Design review: a minibinder for Burkholderia ACC deaminase

The target is 1-aminocyclopropane-1-carboxylate (ACC) deaminase from Burkholderia, an enzyme that breaks down the precursor of the plant hormone ethylene. The sequence used here may be only one domain of it.

Target sequence: MPSCDETAAARWWQPPSSPTLVCIVGDDTLPAACCGALANRLAGVPQVALLSCAEPARLHALWLDARERMPAEAAQVERALGRLSRDVRLLLWSQQPASLDWVGGVHGHQTFVVRHCPLTCDETELRRAADAALTLLRSAMRLRIDAEY

The binder is a 79-residue helical minibinder, and its first version was this.

Starting binder sequence: VFEEVFREIERSWSRKGRVEGFERLYSALMRVQREIRRIRRKRGLTEEDEEEIEELRLSAYQLIDNFLEQFRRSQREER

Folding the sequences together gives this model.
């Protein structure tokens, strides 16, 4: 029971809700404090959700090999991403974002990447990640206005 | 119309914190979407209707930009 939560393949640091338009997807290449610190910085911004994915390259392989039944760990990621509306955009935050590219294909979400690779959880890296999320949020909100008519 | 909405969002954010400010932004944008949709459902759009739609779109863009800039400023101040 606790082992699944302790080593969960998918973990919400800021869960999605009705107004969510951007989901940051981090992974275990980030320094340990990064996701918690970013969640604190973005607290009170329901338009941005924050998910972390453990061992994304291994989960990618498991997801690709699933023919009839998805392994439990890959199913965690699939279910987490399933909570997101189809128009939510994923923002990959990782030292190796190519390992996370597959998550957009699970339910058909567009993916984007934080341009800088975070080596630390310092103020500069957190600000860059938050700014990237807000920039993507701005674009997502504008697109919804344009698409309505 | 949107000037008053923007001021209400700013007042809410100052008094009740970021969560309510972002909730009000979301609600305001939903209202803009509904209004644009309502106008576009008319059988024939006049030039005045097209101008109103454009005004709503530009006002929503400004609302988004102003609110996000205020949020970024508050991030620097809350430290």
């Amino acid at each position: 029971m606790p082992s699944c939560d302790e080593t969960a393949a998918a973990r919400w640091w800021q869960p999605p809700s009705s107004p969510t338009l951007v989901c940051i997807v981090g992974d275990d290449t980030l320094p340990a404090a990064c996701c918690g610190a970013l969640a604190n910085r973005l607290a009170g911004v329901p338009q941005v959700a924050l998910l972390s994915c453990a061992e994304p390259a291994r989960l990618h392989a498991l997801w690709l090999d699933a023919r009839e039944r998805m392994p439990a760990e890959a199913a965690q990621v699939e279910r987490a991403l399933g909570r997101l509306s189809r128009d939510v955009r994923l923002l990959l935050w990782s030292q190796q974002p190519a390992s996370l590219d597959w998550v957009g294909g699970v339910h058909g979400h567009q993916t984007f990447v934080v341009r800088h690779c975070p080596l630390t959880c310092d103020e500069t890296e957190l600000r860059r990640a938050a700014d990237a999320a807000l920039t993507l949020l701005r674009s997502a909100m504008r697109l919804r206005i344009d698409a309505e008519y | 119309v949107f000037e008053e909405v923007f001021r209400e969002i700013e007042r809410s954010w100052s008094r009740k914190g970021r969560v309510e400010g972002f909730e009000r932004l979301y609600s305001a944008l939903m209202r803009v979407q509904r209004e644009i949709r309502r106008i576009r459902r008319k059988r024939g759009l006049t030039e005045e209707d097209e101008e109103e739609i454009e005004e709503l779109r530009l006002s929503a863009y400004q609302l988004i930009d102003n609110f996000l800039e205020q949020f970024r400023r508050s991030q620097r101040e809350e430290r």

All structures and outcomes below were computed, not measured, so whether any of these designs really binds is unknown.

The site on the target combines a helical stretch, running from E123 to E148, with loop residues P19, L21 and A43 to Q47, and the chain end at Y149. It is greasy in places (L134, L137, M141, I145) and densely charged in between, with R127, R138, R142 and R144 interspersed with D131, D146 and E148. The starting binder met it with its second and third helices. Binder V19, F22, L25 and L29 supplied nonpolar contacts from helix 2, and R37 paired with target E148. On helix 3, D65 sat between target R138 and R142, R57 paired with D146, and R72 paired with D131. Each candidate below was built on the baseline, meaning the best design so far.

The first candidate carried one mutation, I36M, on helix 2. The isoleucine only grazed target I145 and Y149. Against the target, the I36M variant was predicted to perform better than the baseline, and it became the new one. M36 made firm contact with I145, E148 and Y149, although binder V32 lost its contact with I145. The likely reason is reach: methionine is longer and more flexible than isoleucine.

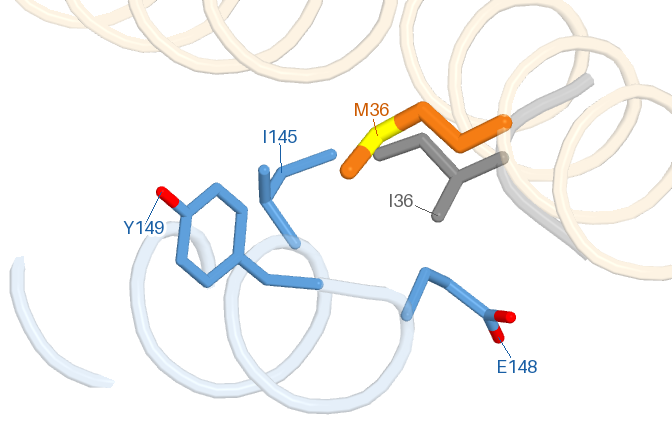
I36M in close-up, with the old side chain in gray, the new one in orange and target residues I145, E148 and Y149 in blue. Throughout, dashed lines are the polar contacts of just the one model drawn; the discussion ignores those that don't recur across predictions.

The next candidate paired D65E with R72V, both on helix 3. D65 formed salt bridges with target R138 and R142, while R72 formed one with D131 and lay against L134. Bottom line on D65E with R72V: poorer predicted binding, so the baseline stayed. E65 kept both salt bridges, but V72 had no steady contact with the target. Losing the charge pair with D131 probably hurt, though the two mutations were not separated.

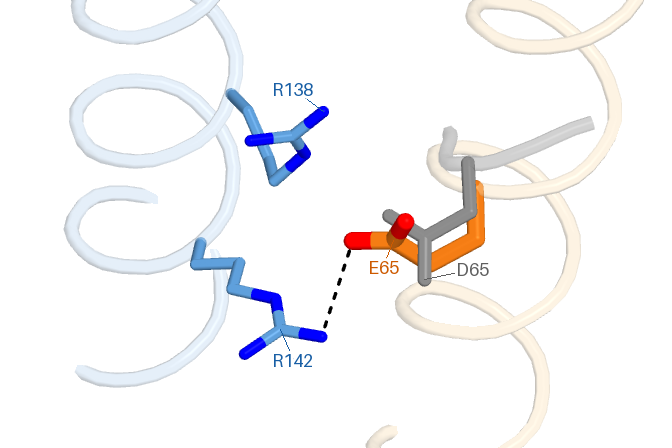
D65E in close-up, with target residues R138 and R142.

V19N and R79H came next. V19, on helix 2, rested on target G44; R79, in the tail, sat near R127, a like charge. The double mutant was classed as affinity-reducing by prediction, and it was set aside. N19 still touched G44 and H79 reached E123, while binder I64 lost its contact with R142. A polar asparagine is perhaps a poorer fit than valine here, but the pair leaves that open.

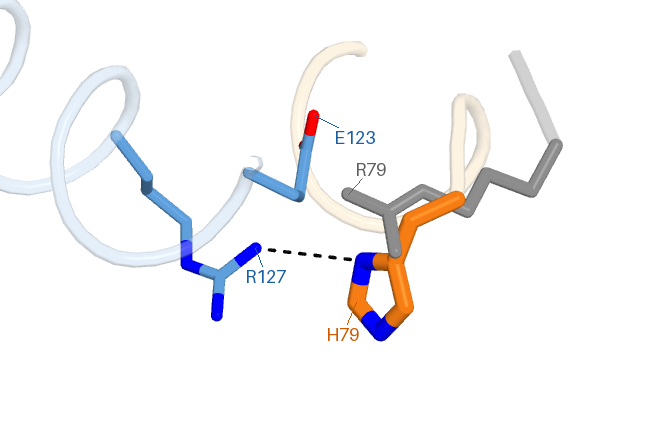
R79H in close-up, with the old binder laid onto the new pose and target residues E123 and R127.

Another candidate changed two helix 3 residues, I64M and F71Y. I64 lay against target R138, M141 and R142, and F71 against V45 and L134. As for I64M with F71Y, the binder was predicted to end up binding far worse, and the baseline was kept. Both new side chains held the old contacts, and Y71 even added a hydrogen bond to the backbone of R41. Elsewhere, binder R37 lost its salt bridge with E148. The contacts at the mutated positions do not explain so large a drop.

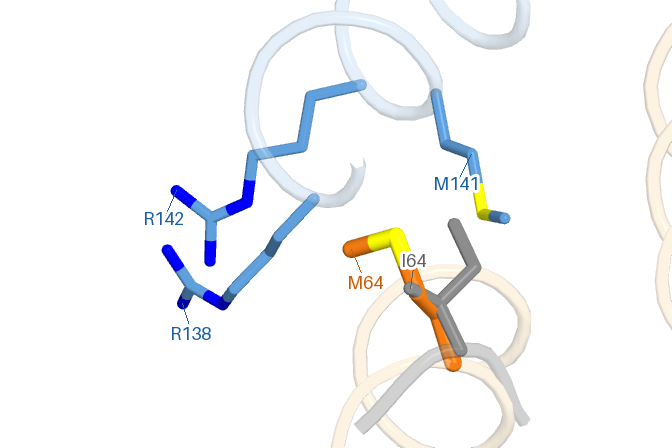
I64M in close-up, with target residues R138, M141 and R142.

R18S and R57K followed. R18, on helix 2, made only light contact with target A43 and G44 in this baseline, whereas R57, on helix 3, formed a salt bridge with D146 and lay against I145 and Y149. Introducing R18S and R57K was predicted to lower binding to the target, and neither was carried forward. S18 grazed G44, and K57 had only slight contact with its former partners. Lysine keeps the positive charge but lacks arginine's broad, flat end group, which may matter at 57.

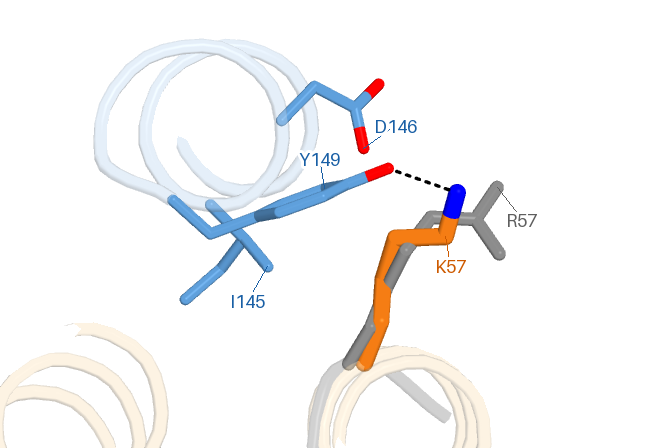
R57K in close-up, with target residues I145, D146 and Y149.

The next pair was F22Q and R79N. F22, on helix 2, packed against target V45 and Q47; R79 again sat near R127. Against the target, the F22Q, R79N variant was predicted to perform worse than the baseline, which stood. Q22 touched V45 and P46 and hydrogen-bonded to Q47, while N79 barely met E123. A likely cost is the loss of a large nonpolar ring, one that the new hydrogen bond did not make up for, though R79N may have contributed.

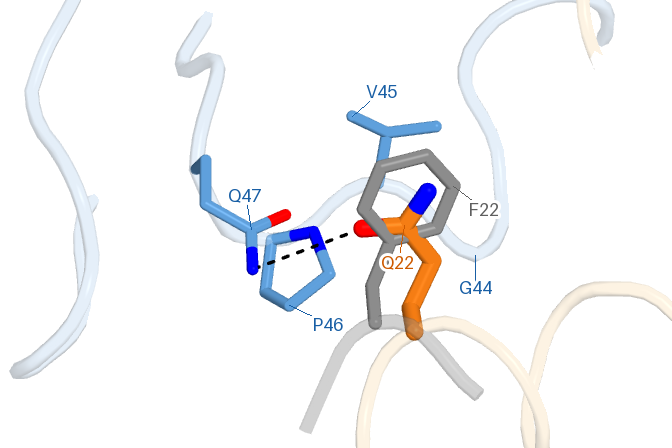
F22Q in close-up, with target residues G44, V45, P46 and Q47.

R40K and Y61E were then combined. R40, late in helix 2, lay against target Y149. Y61, on helix 3, contacted R142, I145 and D146 and hydrogen-bonded to D146. Bottom line on R40K with Y61E: far poorer predicted binding, and both were dropped. The model gave no reliable placement for the variant, so its contacts cannot be read. Setting a negative glutamate near D146 is a plausible problem, but R40K was not tested apart from it.

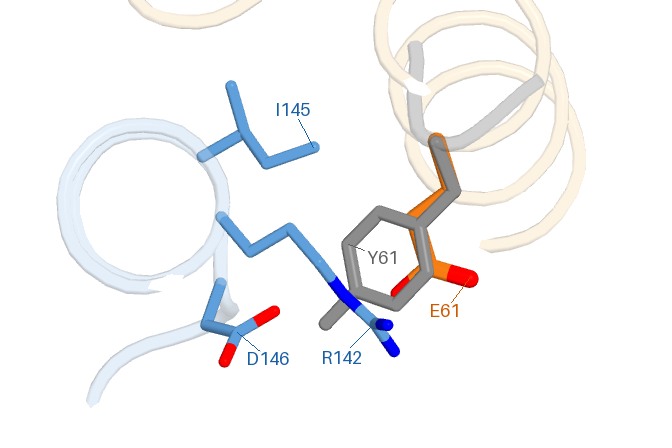
Y61E in close-up, with target residues R142, I145 and D146.

G17R and Q33R, both on helix 2, made up the following candidate. G17 had no steady contact with the target; Q33 hydrogen-bonded to the backbone of R144 and lay against I145 and E148. The double mutant was classed as affinity-enhancing by prediction and became the baseline. R17 still had no steady contact. R33 kept the backbone hydrogen bond and gained a salt bridge with E148, despite sitting close to the like-charged R144. That new charge pair is the likeliest source of the gain, though G17R cannot be ruled out.

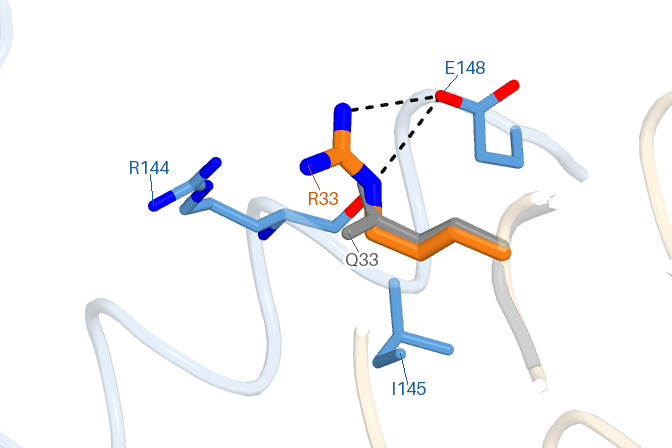
Q33R in close-up, with target residues R144, I145 and E148.

Position 61 came up again in Y61H with R79Q. Y61 had the same contacts as before, with R142, I145 and D146, and R79 now had no steady contact. As for Y61H with R79Q, the binder was predicted to end up binding better, and both mutations were carried forward. H61 hydrogen-bonded to both R142 and D146 and still packed on R142 and I145; Q79 only brushed E123 and R127. A smaller polar ring that can serve both charged neighbors may suit this spot, with any share from R79Q unresolved.

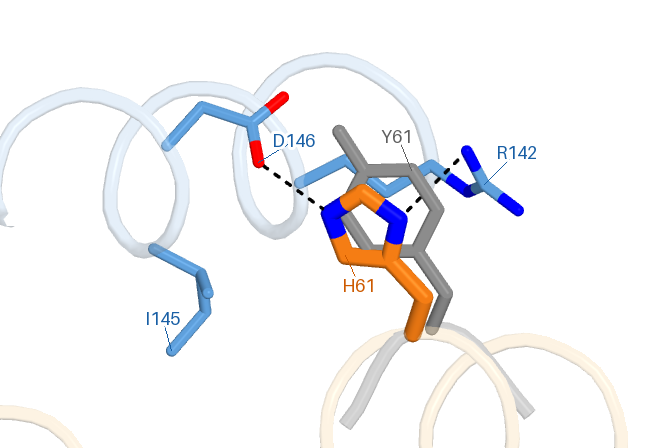
Y61H in close-up, with target residues R142, I145 and D146.

Y26F and Q75D were tried next. Y26, on helix 2, packed on target P19, and Q75, near the end of helix 3, lightly touched R41. Introducing Y26F and Q75D was predicted to lower binding to the target, so the baseline stayed. D75 gained a salt bridge with R41, but F26 lost P19 and only grazed Q47. The lost contact at 26 may have outweighed the new charge pair, although the mutations were not split.

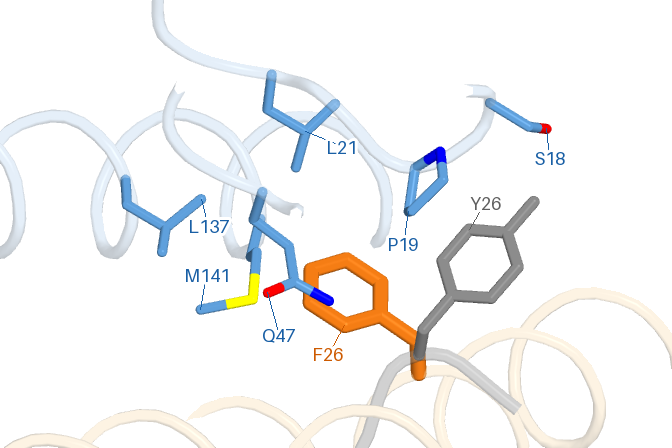
Y26F in close-up, with target residues S18, P19, L21, Q47, L137 and M141.

I9V stood alone, on helix 1, where the isoleucine had no steady contact with the target. Against the target, the I9V variant was predicted to perform on par with the baseline, and it was not adopted. V9 made no steady contact either. A small change between similar nonpolar residues, away from the interface, would be expected to matter little.

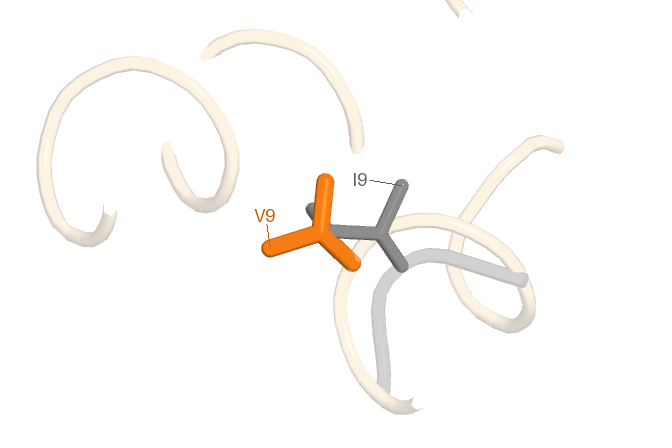
I9V in close-up, with no target residue near enough to be drawn.

Y26W was paired with R76E. Y26 still packed on target P19, and R76, on helix 3, just touched R127. Bottom line on Y26W with R76E: predicted binding essentially unaffected, and the baseline was left as it was. W26 held P19 and added L21, while binder F22 lost a backbone hydrogen bond to Q47. E76 touched R127 no more firmly than the arginine had. The gain and the loss may have roughly cancelled.

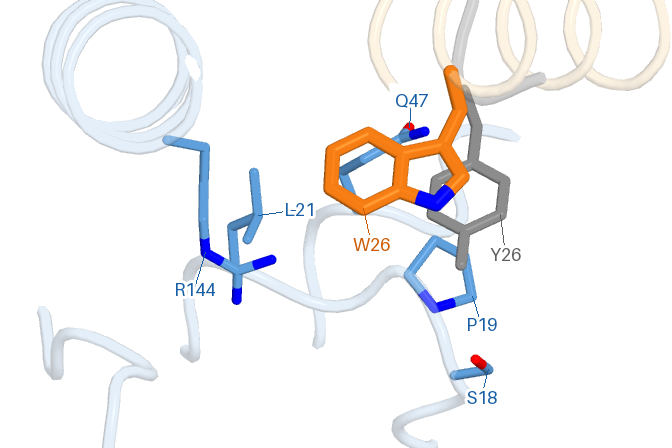
Y26W in close-up, with target residues S18, P19, L21, Q47 and R144.

L25H and I53F formed another pair. L25, on helix 2, packed on target M141, and I53, at the start of helix 3, packed on Y149. The double mutant was classed as strongly affinity-reducing by prediction, and it was rejected. The modelled complex was too uncertain to show where either new side chain went. Putting a polar ring where leucine met M141 is a reasonable suspect, but I53F could share the blame.

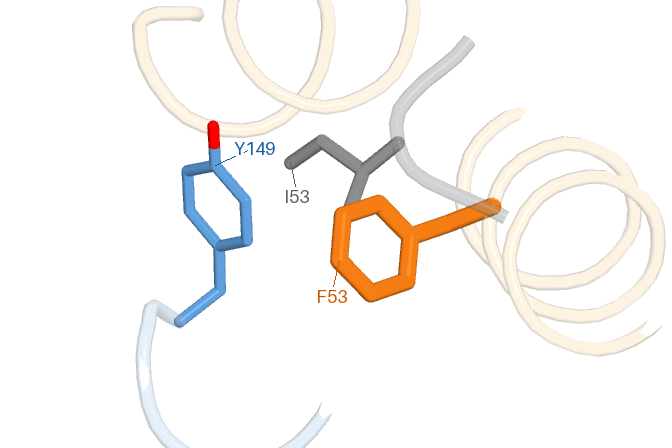
I53F in close-up, with target residue Y149.

D65M was tested by itself. D65 formed salt bridges with target R138 and R142 and packed on R138. As for D65M, the binder was predicted to end up binding far worse, and the aspartate was retained. No dependable pose came out, so there are no new contacts to describe. Methionine has no charge to offer two arginines, which probably accounts for much of the loss.

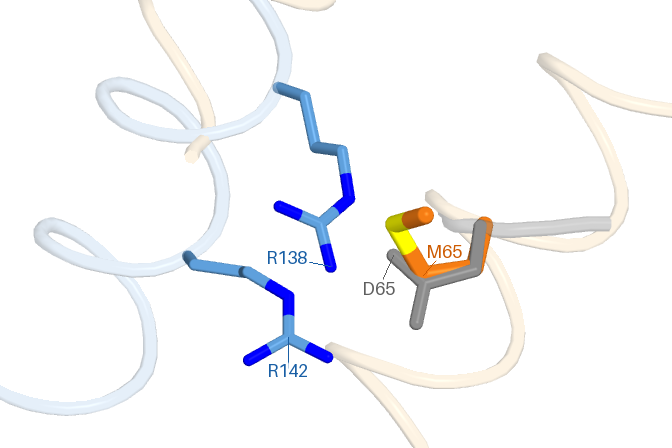
D65M in close-up, with the variant laid onto the earlier design's pose and target residues R138 and R142.

H61R was also a single mutation. H61 hydrogen-bonded to target R142 and D146 and packed on R142 and I145. Introducing H61R was predicted to lower binding to the target by a large margin, and H61 stayed. Again the model settled on no trustworthy pose. A full positive charge beside R142 is a likely cause, even with D146 nearby.

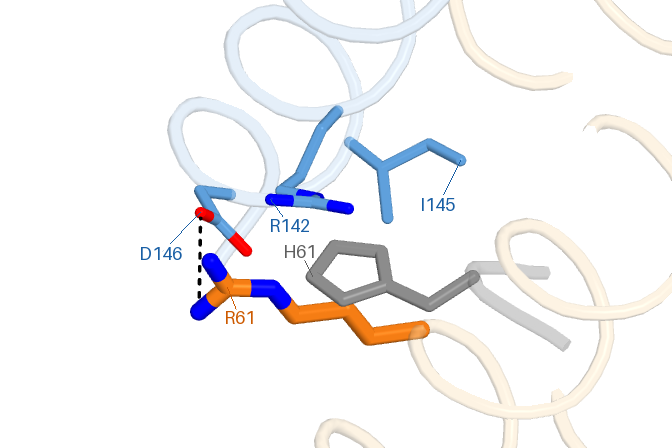
H61R in close-up, with target residues R142, I145 and D146.

Y26W returned, this time with M30E, one helical turn further along helix 2. Y26 packed on target P19, and M30 had no steady contact. Against the target, the Y26W, M30E variant was predicted to perform better than the baseline, and it replaced it. W26 now touched P19, L21, Q47 and R144, and E30 formed a salt bridge with R144, while F22 lost its contacts with Q47. Since Y26W had made little difference alongside R76E, the new charge pair at 30 probably helped, but neither mutation was tested alone.

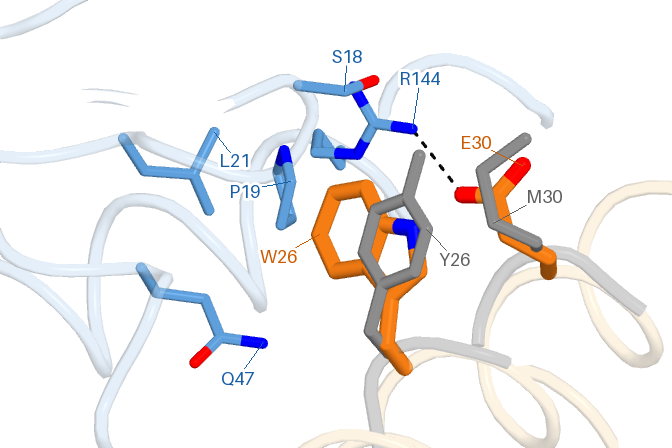
Y26W and M30E in close-up, with target residues S18, P19, L21, Q47 and R144.

R37T and R72N were the last pair. R37, on helix 2, formed a salt bridge with target E148, and R72, on helix 3, formed one with D131. Bottom line on R37T with R72N: poorer predicted binding, and the baseline held. T37 kept a hydrogen bond to E148, while N72 only skimmed D131 and L134. Both mutations gave up a positive charge facing an acid, the probable reason, though their shares are unknown.

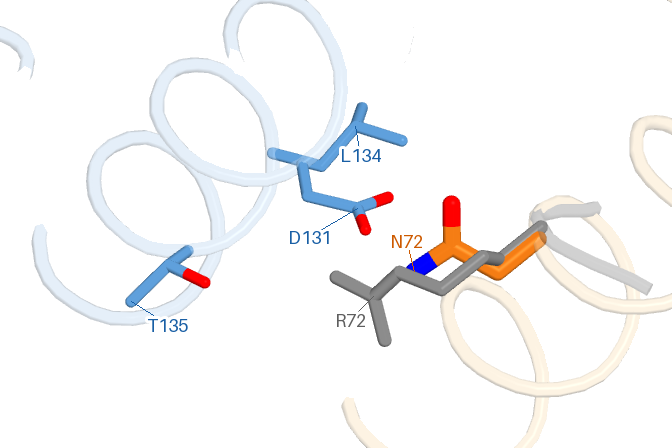
R72N in close-up, with target residues D131, L134 and T135.

The overall best was therefore the Y26W, M30E candidate, which also carries I36M, G17R, Q33R, Y61H and R79Q. It was predicted to bind far better than the starting design.

Final binder sequence: VFEEVFREIERSWSRKRRVEGFERLWSALERVRREMRRIRRKRGLTEEDEEEIEELRLSAHQLIDNFLEQFRRSQREEQ

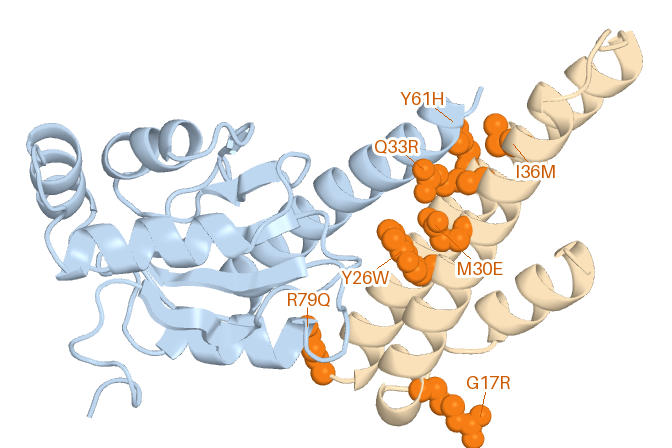
The whole final complex, with the target in pale blue, the binder in pale orange and the side chains that differ from the start as orange spheres.

For this target, the predictions favor a binder that matches charge along the E123 to E148 stretch and fills the greasy gaps between. The clearest charge requirement is an acid at binder 65, facing R138 and R142; losing it was very costly on its own. Arginines at 37, 57 and 72, facing E148, D146 and D131, also look worth keeping, although each was changed only in company. Arginine at 33 and glutamate at 30 appear to add useful pairs with E148 and R144, with the same caution.

Among nonpolar positions, methionine at 36 has the best support, because it was tested alone. The predictions also favor keeping V19, F22, L25, I53, I64 and F71, though every test there was a paired one. Position 26 seems to want a large aromatic that holds P19, and tryptophan reaches furthest. Position 61 favors a ring that can hydrogen-bond between R142 and D146: histidine looked best, tyrosine was workable, and arginine was strongly disfavored. Glutamate fared badly there too, but together with R40K.

What to avoid, then, is an uncharged residue at 65, a full positive charge at 61 and, more tentatively, polar replacements at the nonpolar contacts on helix 2. Nor should a new polar contact be taken as proof of gain: Q75D, F71Y and F22Q each added one in a candidate that was predicted to bind worse.